The target was SsrA-binding protein, which works with tmRNA to rescue stalled bacterial ribosomes. Its binding site combined a helix near the C terminus with neighboring strands and loops.

Target sequence: MGRTIANNKKAYHDFFIKEKYEAGIELQGMEVKSIKSGKVSIKEAYVKNFHDELFIINMYVKKYEYHGFSDVDETRRRKLLLHRKEINKLKSKMQKEKLTLIPLQVYEKNRLIKVSIGLAKGKNLHDKRNELAKQDQKREMDKAIKELNR

The starting design was an 83-residue minibinder with three helices: GEEEQEEIESSFAFMFGMFASKYYDREEQQQQQQGASEREIRRRTYRRRRRLLRALYRRSNGKYVTPRLYRRIRRRLRRQRLQ

Structure prediction before any mutation:
């Protein structure tokens, strides 16, 4: 494991992590500097499949202010780089075992930015004071979906 | 304090993204398989998530989804549509 840049501590609290995988990440050159300097967050990030590729969504990378102008969206989706056989294996396990992919860590390895992703299953959260707000949010999300679907 | 409020907001943003993705991803994958364009998929993704966000904002009455958090997530969804 290389130098750690960012962690998703919430993932370990909310999920059982069954397997971990190392992925590359497709970046724009300006983003690399921001990430290496620690101006990155994955605490709101998740992984989504588009067209047989995996993408990290809501990963925040602060804009690098060179020449005072940038068109890069700080939370744009970014493709995760894995071998095709790994992607196929992950998709199969996600469907068959009802698991999800959660980004766990951003780190530097051999001068490249890597992302650790976990094949994870959600925990049943027990009642604690700061967890009550999260439970209420989940209930409201379920209710909102039912309203929209009837 | 403010740190606790920021943690609650970050937790909501994470759960909203994960929840919406889990709920709508299967249908979006079916649209891909049926030949829908990437632009059509992005527009449906945006509309569904915006409708869900708006419903949650109304149900919250400012308690769990503040106007600031609502605007932040709405802005993020619009940017994602344009990608």
């Amino acid at each position: 494991m290389g130098r750690t840049i960012a962690n998703n501590k919430k993932a370990y609290h909310d999920f059982f992590i069954k397997e971990k995988y190392e992925a590359g990440i497709e970046l724009q050159g300006m983003e690399v500097k921001s990430i290496k300097s620690g101006k990155v967050s994955i605490k709101e990030a998740y992984v989504k499949n588009f067209h047989d590729e995996l993408f990290i969504i809501n990963m925040y990378v602060k804009k690098y202010e060179y020449h005072g102008f940038s068109d890069v969206d700080e939370t744009r989706r970014r493709k995760l780089l894995l071998h095709r056989k790994e992607i196929n294996k992950l998709k199969s396990k996600m469907q068959k075992e009802k698991l999800t992919l959660i980004p766990l860590q951003v780190y530097e390895k051999n001068r490249l930015i890597k992302v650790s992703i976990g094949l994870a299953k959600g925990k049943n959260l027990h009642d604690k004071r700061n967890e009550l707000a999260k439970q209420d949010q989940k209930r409201e999300m379920d209710k909102a979906i039912k309203e929209l679907n009837r | 304090g403010e740190e606790e409020q920021e943690e609650i907001e970050s937790s909501f943003a994470f759960m909203f993204g994960m929840f919406a993705s889990k709920y709508y991803d299967r249908e979006e994958q079916q649209q891909q398989q049926q030949g829908a364009s990437e632009r059509e998929i992005r527009r449906r993704t945006y509309r569904r998530r915006r409708r869900l966000l708006r419903a949650l904002y109304r149900r919250s009455n400012g308690k769990y989804v503040t106007p600031r958090l609502y605007r932040r997530i709405r802005r993020r969804l619009r940017r994602q549509r344009l990608q």

All structures and outcomes here were computed, and none was confirmed by experiment. Substituted positions always belong to the binder, and the residues they contacted belong to the target.

The first variant changed S to A at position 10, M to Q at 15, E to S at 28 and R to F at 72. S10 and R72 had bonded to target E44, M15 had rested against M141, and E28 had paired with K48. The predicted effect on binding was strongly unfavorable. No reliable complex emerged, perhaps because three polar links were removed at once.

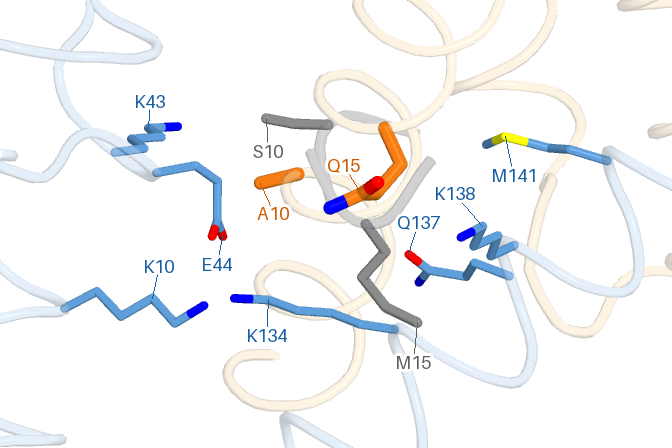
M to Q at 15 and S to A at 10 near target E44 and M141, with old side chains gray, new ones orange and target residues blue. The close-ups each come from a single predicted structure, whose polar contacts are dashed; the description keeps to bonds found in a majority of the models.

Next came M to F at position 18, Q to E at 29, E to Q at 38 and L to P at 52. M18 had touched Y46, T100 and I102, Q29 had grazed N49, E38 had met H51, and L52 had covered A144, I145 and L148. With these in place, predicted binding fell sharply. The placement became uncertain, and proline may have disrupted the binder's second helix.

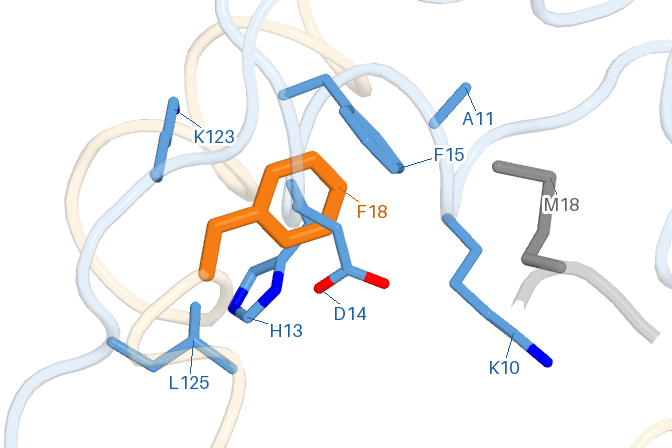
M to F at 18, overlaid on the earlier pose, with target D14 and F15.

Another variant paired A to Y at position 13, which lay against E44, with E to Q at 38, beside H51. Modelled binding was greatly reduced. No dependable arrangement was found, possibly because tyrosine needed more room than alanine had occupied.

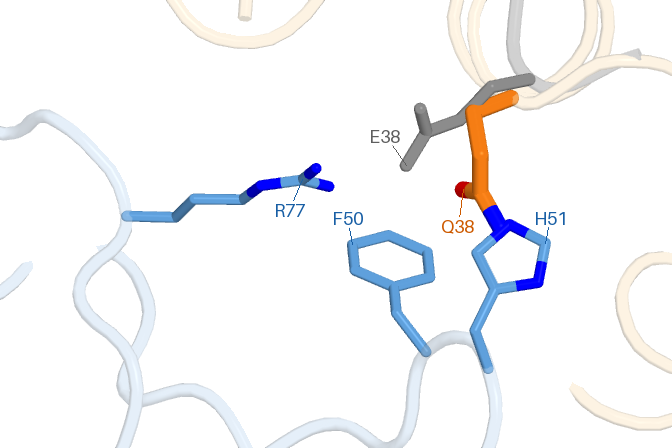
E to Q at 38, overlaid on the earlier pose, with target F50, H51 and R77.

M to F at position 15 was then combined with Y to K at 64. The methionine had contacted M141, and the tyrosine had hydrogen-bonded to D136. This binder was predicted to fall far short of the best design so far. Its position was unresolved, and neither substitution could be blamed individually.

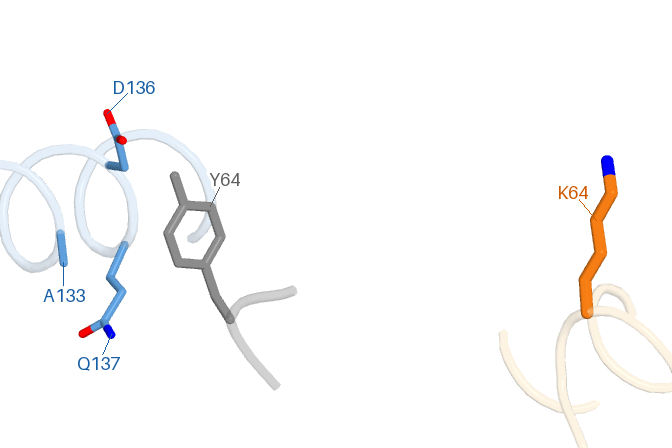
Y to K at 64, overlaid on the earlier pose, with target D136 and Q137.

The following variant carried F to Y at position 14, M to W at 18, E to K at 38 and R to H at 59. F14 had nestled among target F15, E44, A45 and I102, M18 against Y46, and E38 against H51, while R59 had paired with E140 and E147. The computed verdict was a severe impairment. With no trustworthy structure, crowding and lost charge pairs remained only plausible explanations.

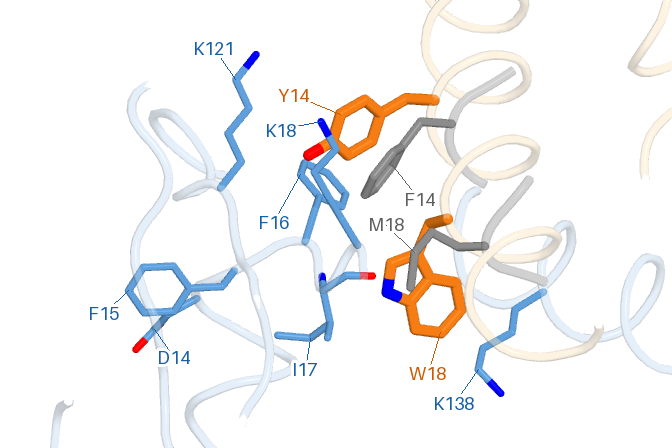
F to Y at 14 and M to W at 18, with target D14, F15 and F16.

Then came E to Q at position 28, Q to S at 32, E to D at 38 and Q to R at 80. The original residues had engaged K48, H51, H51 again and N58, respectively. Carrying these, the binder was expected to attach far less firmly. Its docking was indeterminate, suggesting that even polar replacements could disturb these contacts.

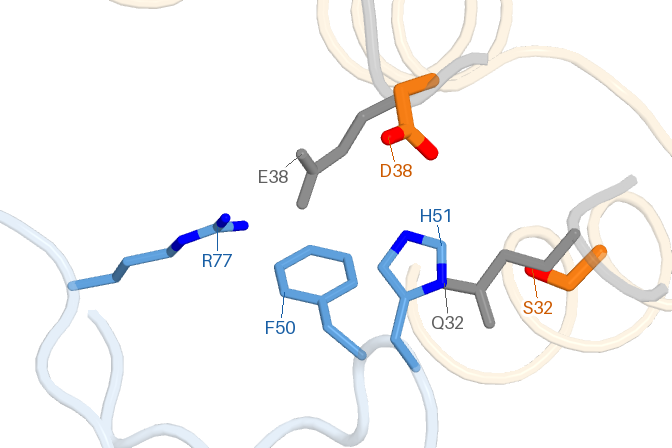
E to D at 38 and Q to S at 32, overlaid on the earlier pose, with target H51 and R77.

A further variant made S to T at position 11, D to S at 25, E to D at 28 and Q to N at 80. S11 had skimmed K10, K134 and Q137, both acids had paired with K48, and Q80 had bonded to N58. The predicted effect was very unfavorable. No clear binding mode remained, and the shorter side chains may have failed to reach their partners.

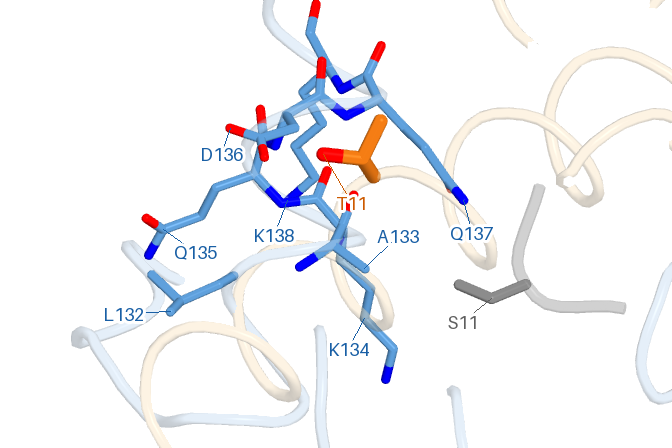
S to T at 11, overlaid on the earlier pose, with target K134 and Q137.

Y to M at position 23 accompanied L to I at 52. Both old residues had touched I145, and Y23 had hydrogen-bonded to N149. Computed binding dropped steeply. The complex was poorly defined; methionine lacks tyrosine's hydroxyl, and isoleucine's branching may have fitted badly.

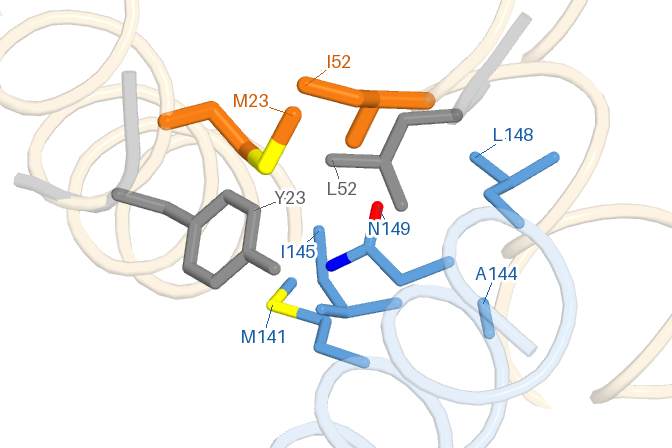
L to I at 52 and Y to M at 23, overlaid on the earlier pose, with target I145, L148 and N149.

Q to S at position 32, beside H51, returned with L to Y at 56, which had lain against E140, M141 and A144. Predicted binding was much diminished. No convincing fit appeared, perhaps because the ring was too large for the leucine's space.

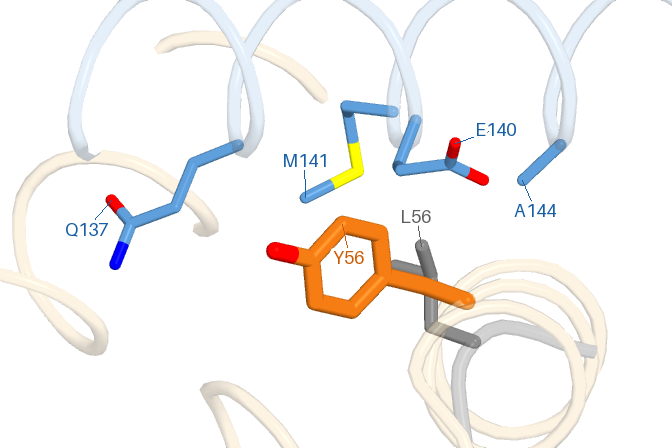
L to Y at 56, with target E140, M141 and A144.

Still working from the starting design, the next variant made S to R at position 11 and N to G at 61. S11 had only brushed the target, and N61 had no lasting contact. This binder was predicted to outbind the best design so far, and both substitutions were kept. R11 formed a salt bridge with target D14, despite lying near the positive K134, while G61 made no steady contact. Arginine's long reach probably helped, although the glycine could have acted through the binder's loop.

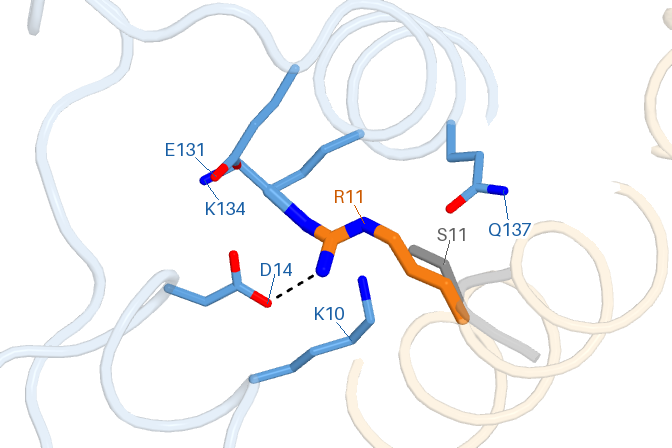
S to R at 11, with target K10, D14 and K134.

On that background came F to Y at position 19 and S to D at 21. F19 had lain against M141, D142 and I145, and S21 against Y46. The modelled result was an improvement, and both were carried forward. Y19 retained its packing and added hydrogen bonds to D142, while D21 hydrogen-bonded to Y46 and paired with K48. Each seemed to supply a polar partner where the target offered one, though their contributions were not separated.

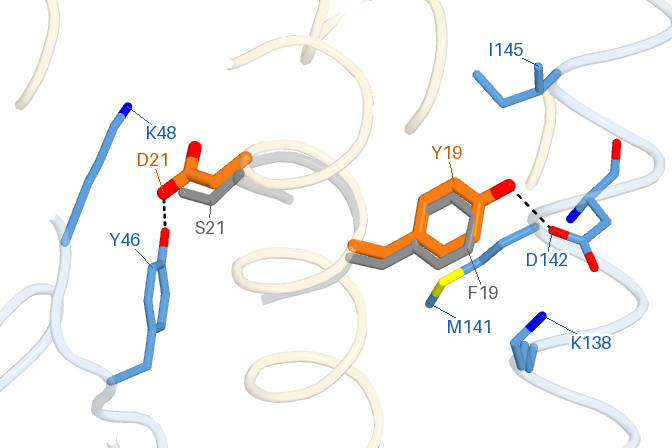
F to Y at 19 and S to D at 21, with target Y46, K48 and D142.

L to I at position 52 was next paired with R to Q at 59. L52 had covered A144, I145 and L148, and R59 had bridged E140 and E147. The binder was expected to hold much more weakly. I52 lost A144, and Q59 kept only a hydrogen bond to E147, so poorer packing and lost charge pairing probably both mattered.

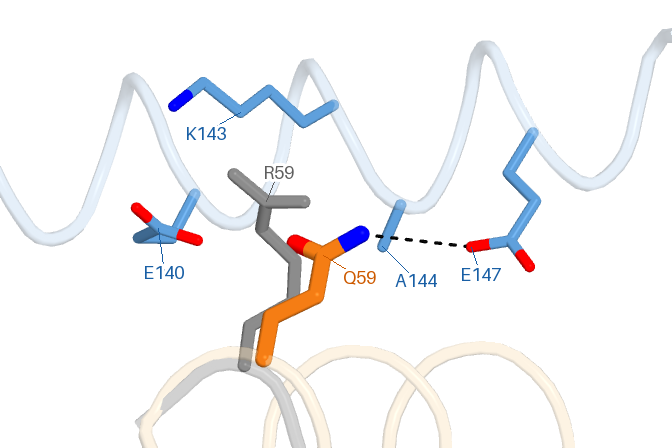
R to Q at 59, with target E140 and E147.

Another variant made S to A at position 10, A to K at 13, R to H at 51 and R to S at 76. R51 had touched L148, and the other three had contacted E44, R76 through a salt bridge. The computed effect was strongly unfavorable. The binder had no settled position, possibly because its contacts around E44 were disrupted.

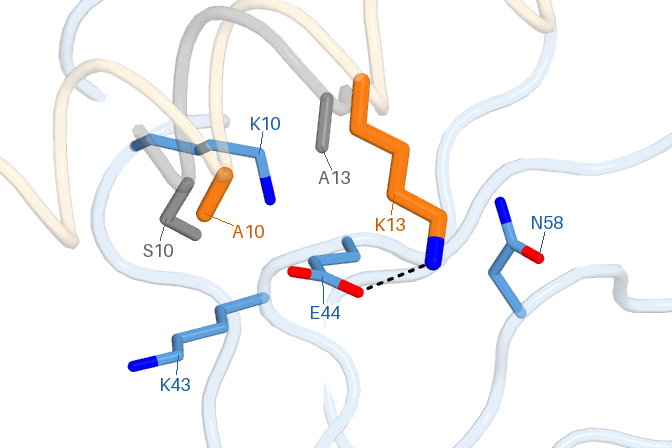
S to A at 10 and A to K at 13, with target K43 and E44.

The next set comprised I to L at position 8, M to F at 15, Y to F at 24 and A to I at 55. I8 had grazed Q137, M15 had touched M141, Y24 had skimmed I145 and L148, and A55 had met L148. Predicted binding rose, and all four were retained. The binder's F15 spread across Q137, K138 and M141, F24 settled on L148, and I55 covered A144, E147 and L148; L8 made no lasting contact. Fuller nonpolar coverage of the target helix was the likely reason. The earlier loss with F15 may therefore have reflected its companion, K64, or the different background.

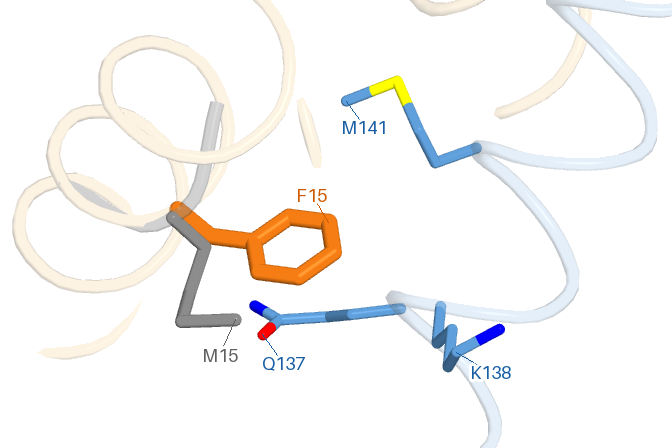
M to F at 15, with target Q137, K138 and M141.

From this design came K to R at position 22, D to R at 25, I to V at 55 and Q to N at 83. K22 had brushed T100, D25 had paired with K48, I55 had reached L148, and Q83 had contacted D73, R76 and R77. Modelled binding was reduced. R22 changed little, R25 lost the salt bridge, V55 lost L148, and N83 kept only D73. Charge reversal and shortened side chains plausibly shared the cost.

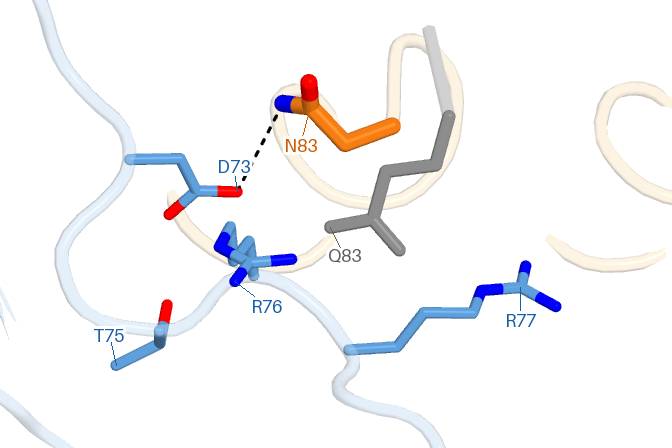
Q to N at 83, with target D73, R76 and R77.

E to K at position 27, which had barely reached N149, was tried with L to E at 52, which had touched M141, A144 and I145. This binder was predicted to trail the best design so far by a wide margin. No credible complex formed, probably because a charge was placed against a nonpolar patch.

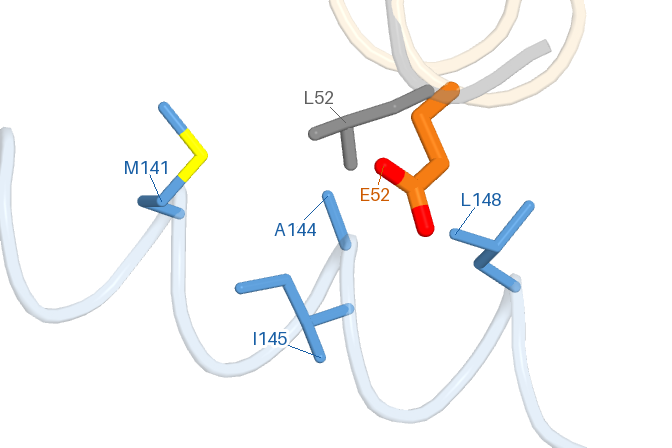
L to E at 52, overlaid on the earlier pose, with target M141, A144 and I145.

Then followed F to I at position 15, R to L at 51, Y to F at 64 and R to E at 76. F15 had covered Q137, K138 and M141, R51 had met L148, Y64 had grazed D136, and R76 had paired with E44. The computed outcome was a major impairment. The orientation was uncertain, and repulsion between the new glutamate and target E44 may have contributed.

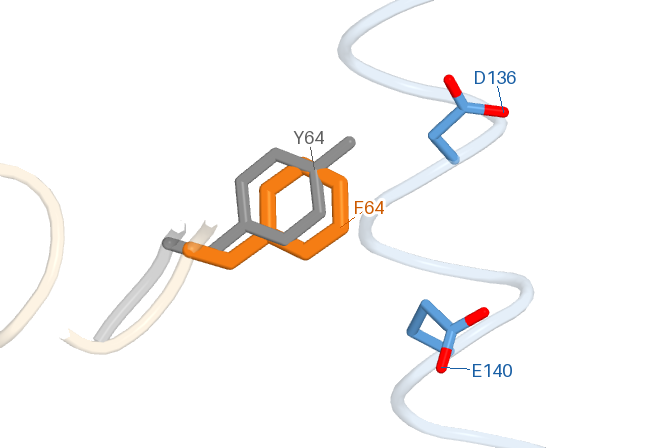
Y to F at 64, overlaid on the earlier pose, with target D136 and E140.

A further variant made S to N at position 10, Y to D at 19, R to N at 58 and Y to R at 64. S10 had touched K43 and E44, Y19 had bonded to D142, R58 had paired with E147, and Y64 had skimmed D136. Attachment was expected to be far weaker. The structure was unreliable, but aspartate would have removed ring packing and brought like charge toward D142.

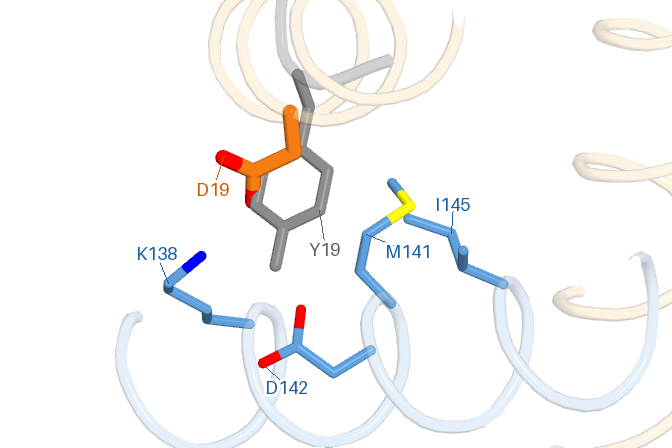
Y to D at 19, with target M141, D142 and I145.

F to I at position 16, against M141, was combined with R to P at 59, the partner of E140 and E147. The predicted effect was again very unfavorable. No well-defined complex resulted; proline cannot form those salt bridges and may have distorted the helix.

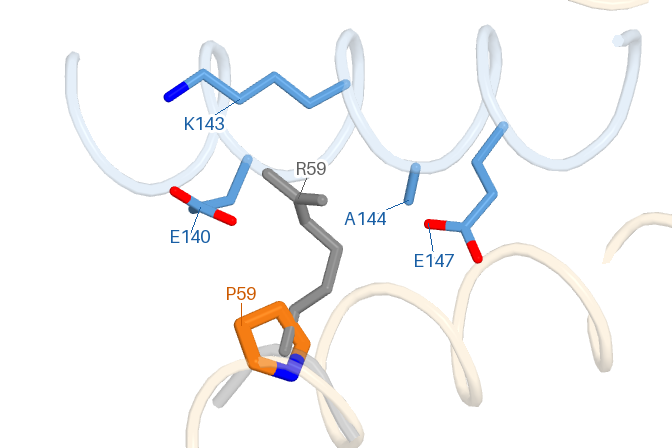
R to P at 59, overlaid on the earlier pose, with target E140 and E147.

The best design overall carried the binder residues L8, R11, F15, Y19, D21, F24, I55 and G61. It had a confidently modelled interface and was predicted to bind far better than the start.

Final sequence: GEEEQEELESRFAFFFGMYADKYFDREEQQQQQQGASEREIRRRTYRRRRRLLRILYRRSGGKYVTPRLYRRIRRRLRRQRLQ

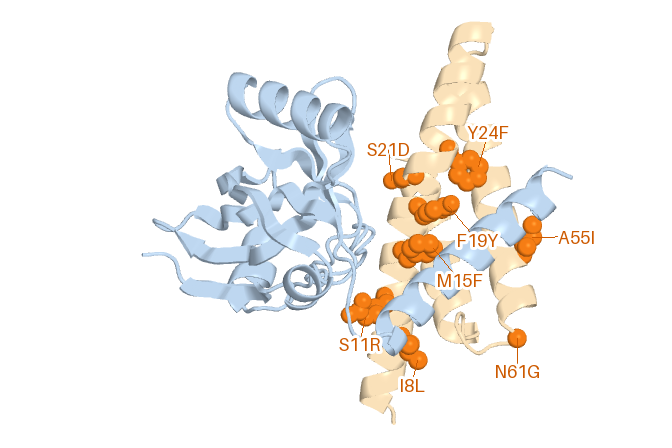
The final complex, with the target pale blue, the binder pale orange and the substituted side chains as orange spheres.

The predictions favored broad nonpolar coverage of target M141, A144, I145 and L148, supplied by aromatic rings at binder positions 15, 16, 19, 23 and 24, leucines at 52 and 56, and isoleucine at 55. Binder F14 and M18 covered the adjacent patch around target F15, I102 and Y46. Around this packing, the favored design matched polar partners: tyrosines at 19 and 23 for D142 and N149, aspartates at 21 and 25 for K48, and arginines at 11 for D14, at 58 and 59 for the E140–E147 region, and at 72 and 76 for E44. Because substitutions were always tested in groups, individual preferences remained inferences. The predictions argued against helical prolines, charge on the nonpolar patch, reversed salt bridges and shortening side chains that already reached a partner.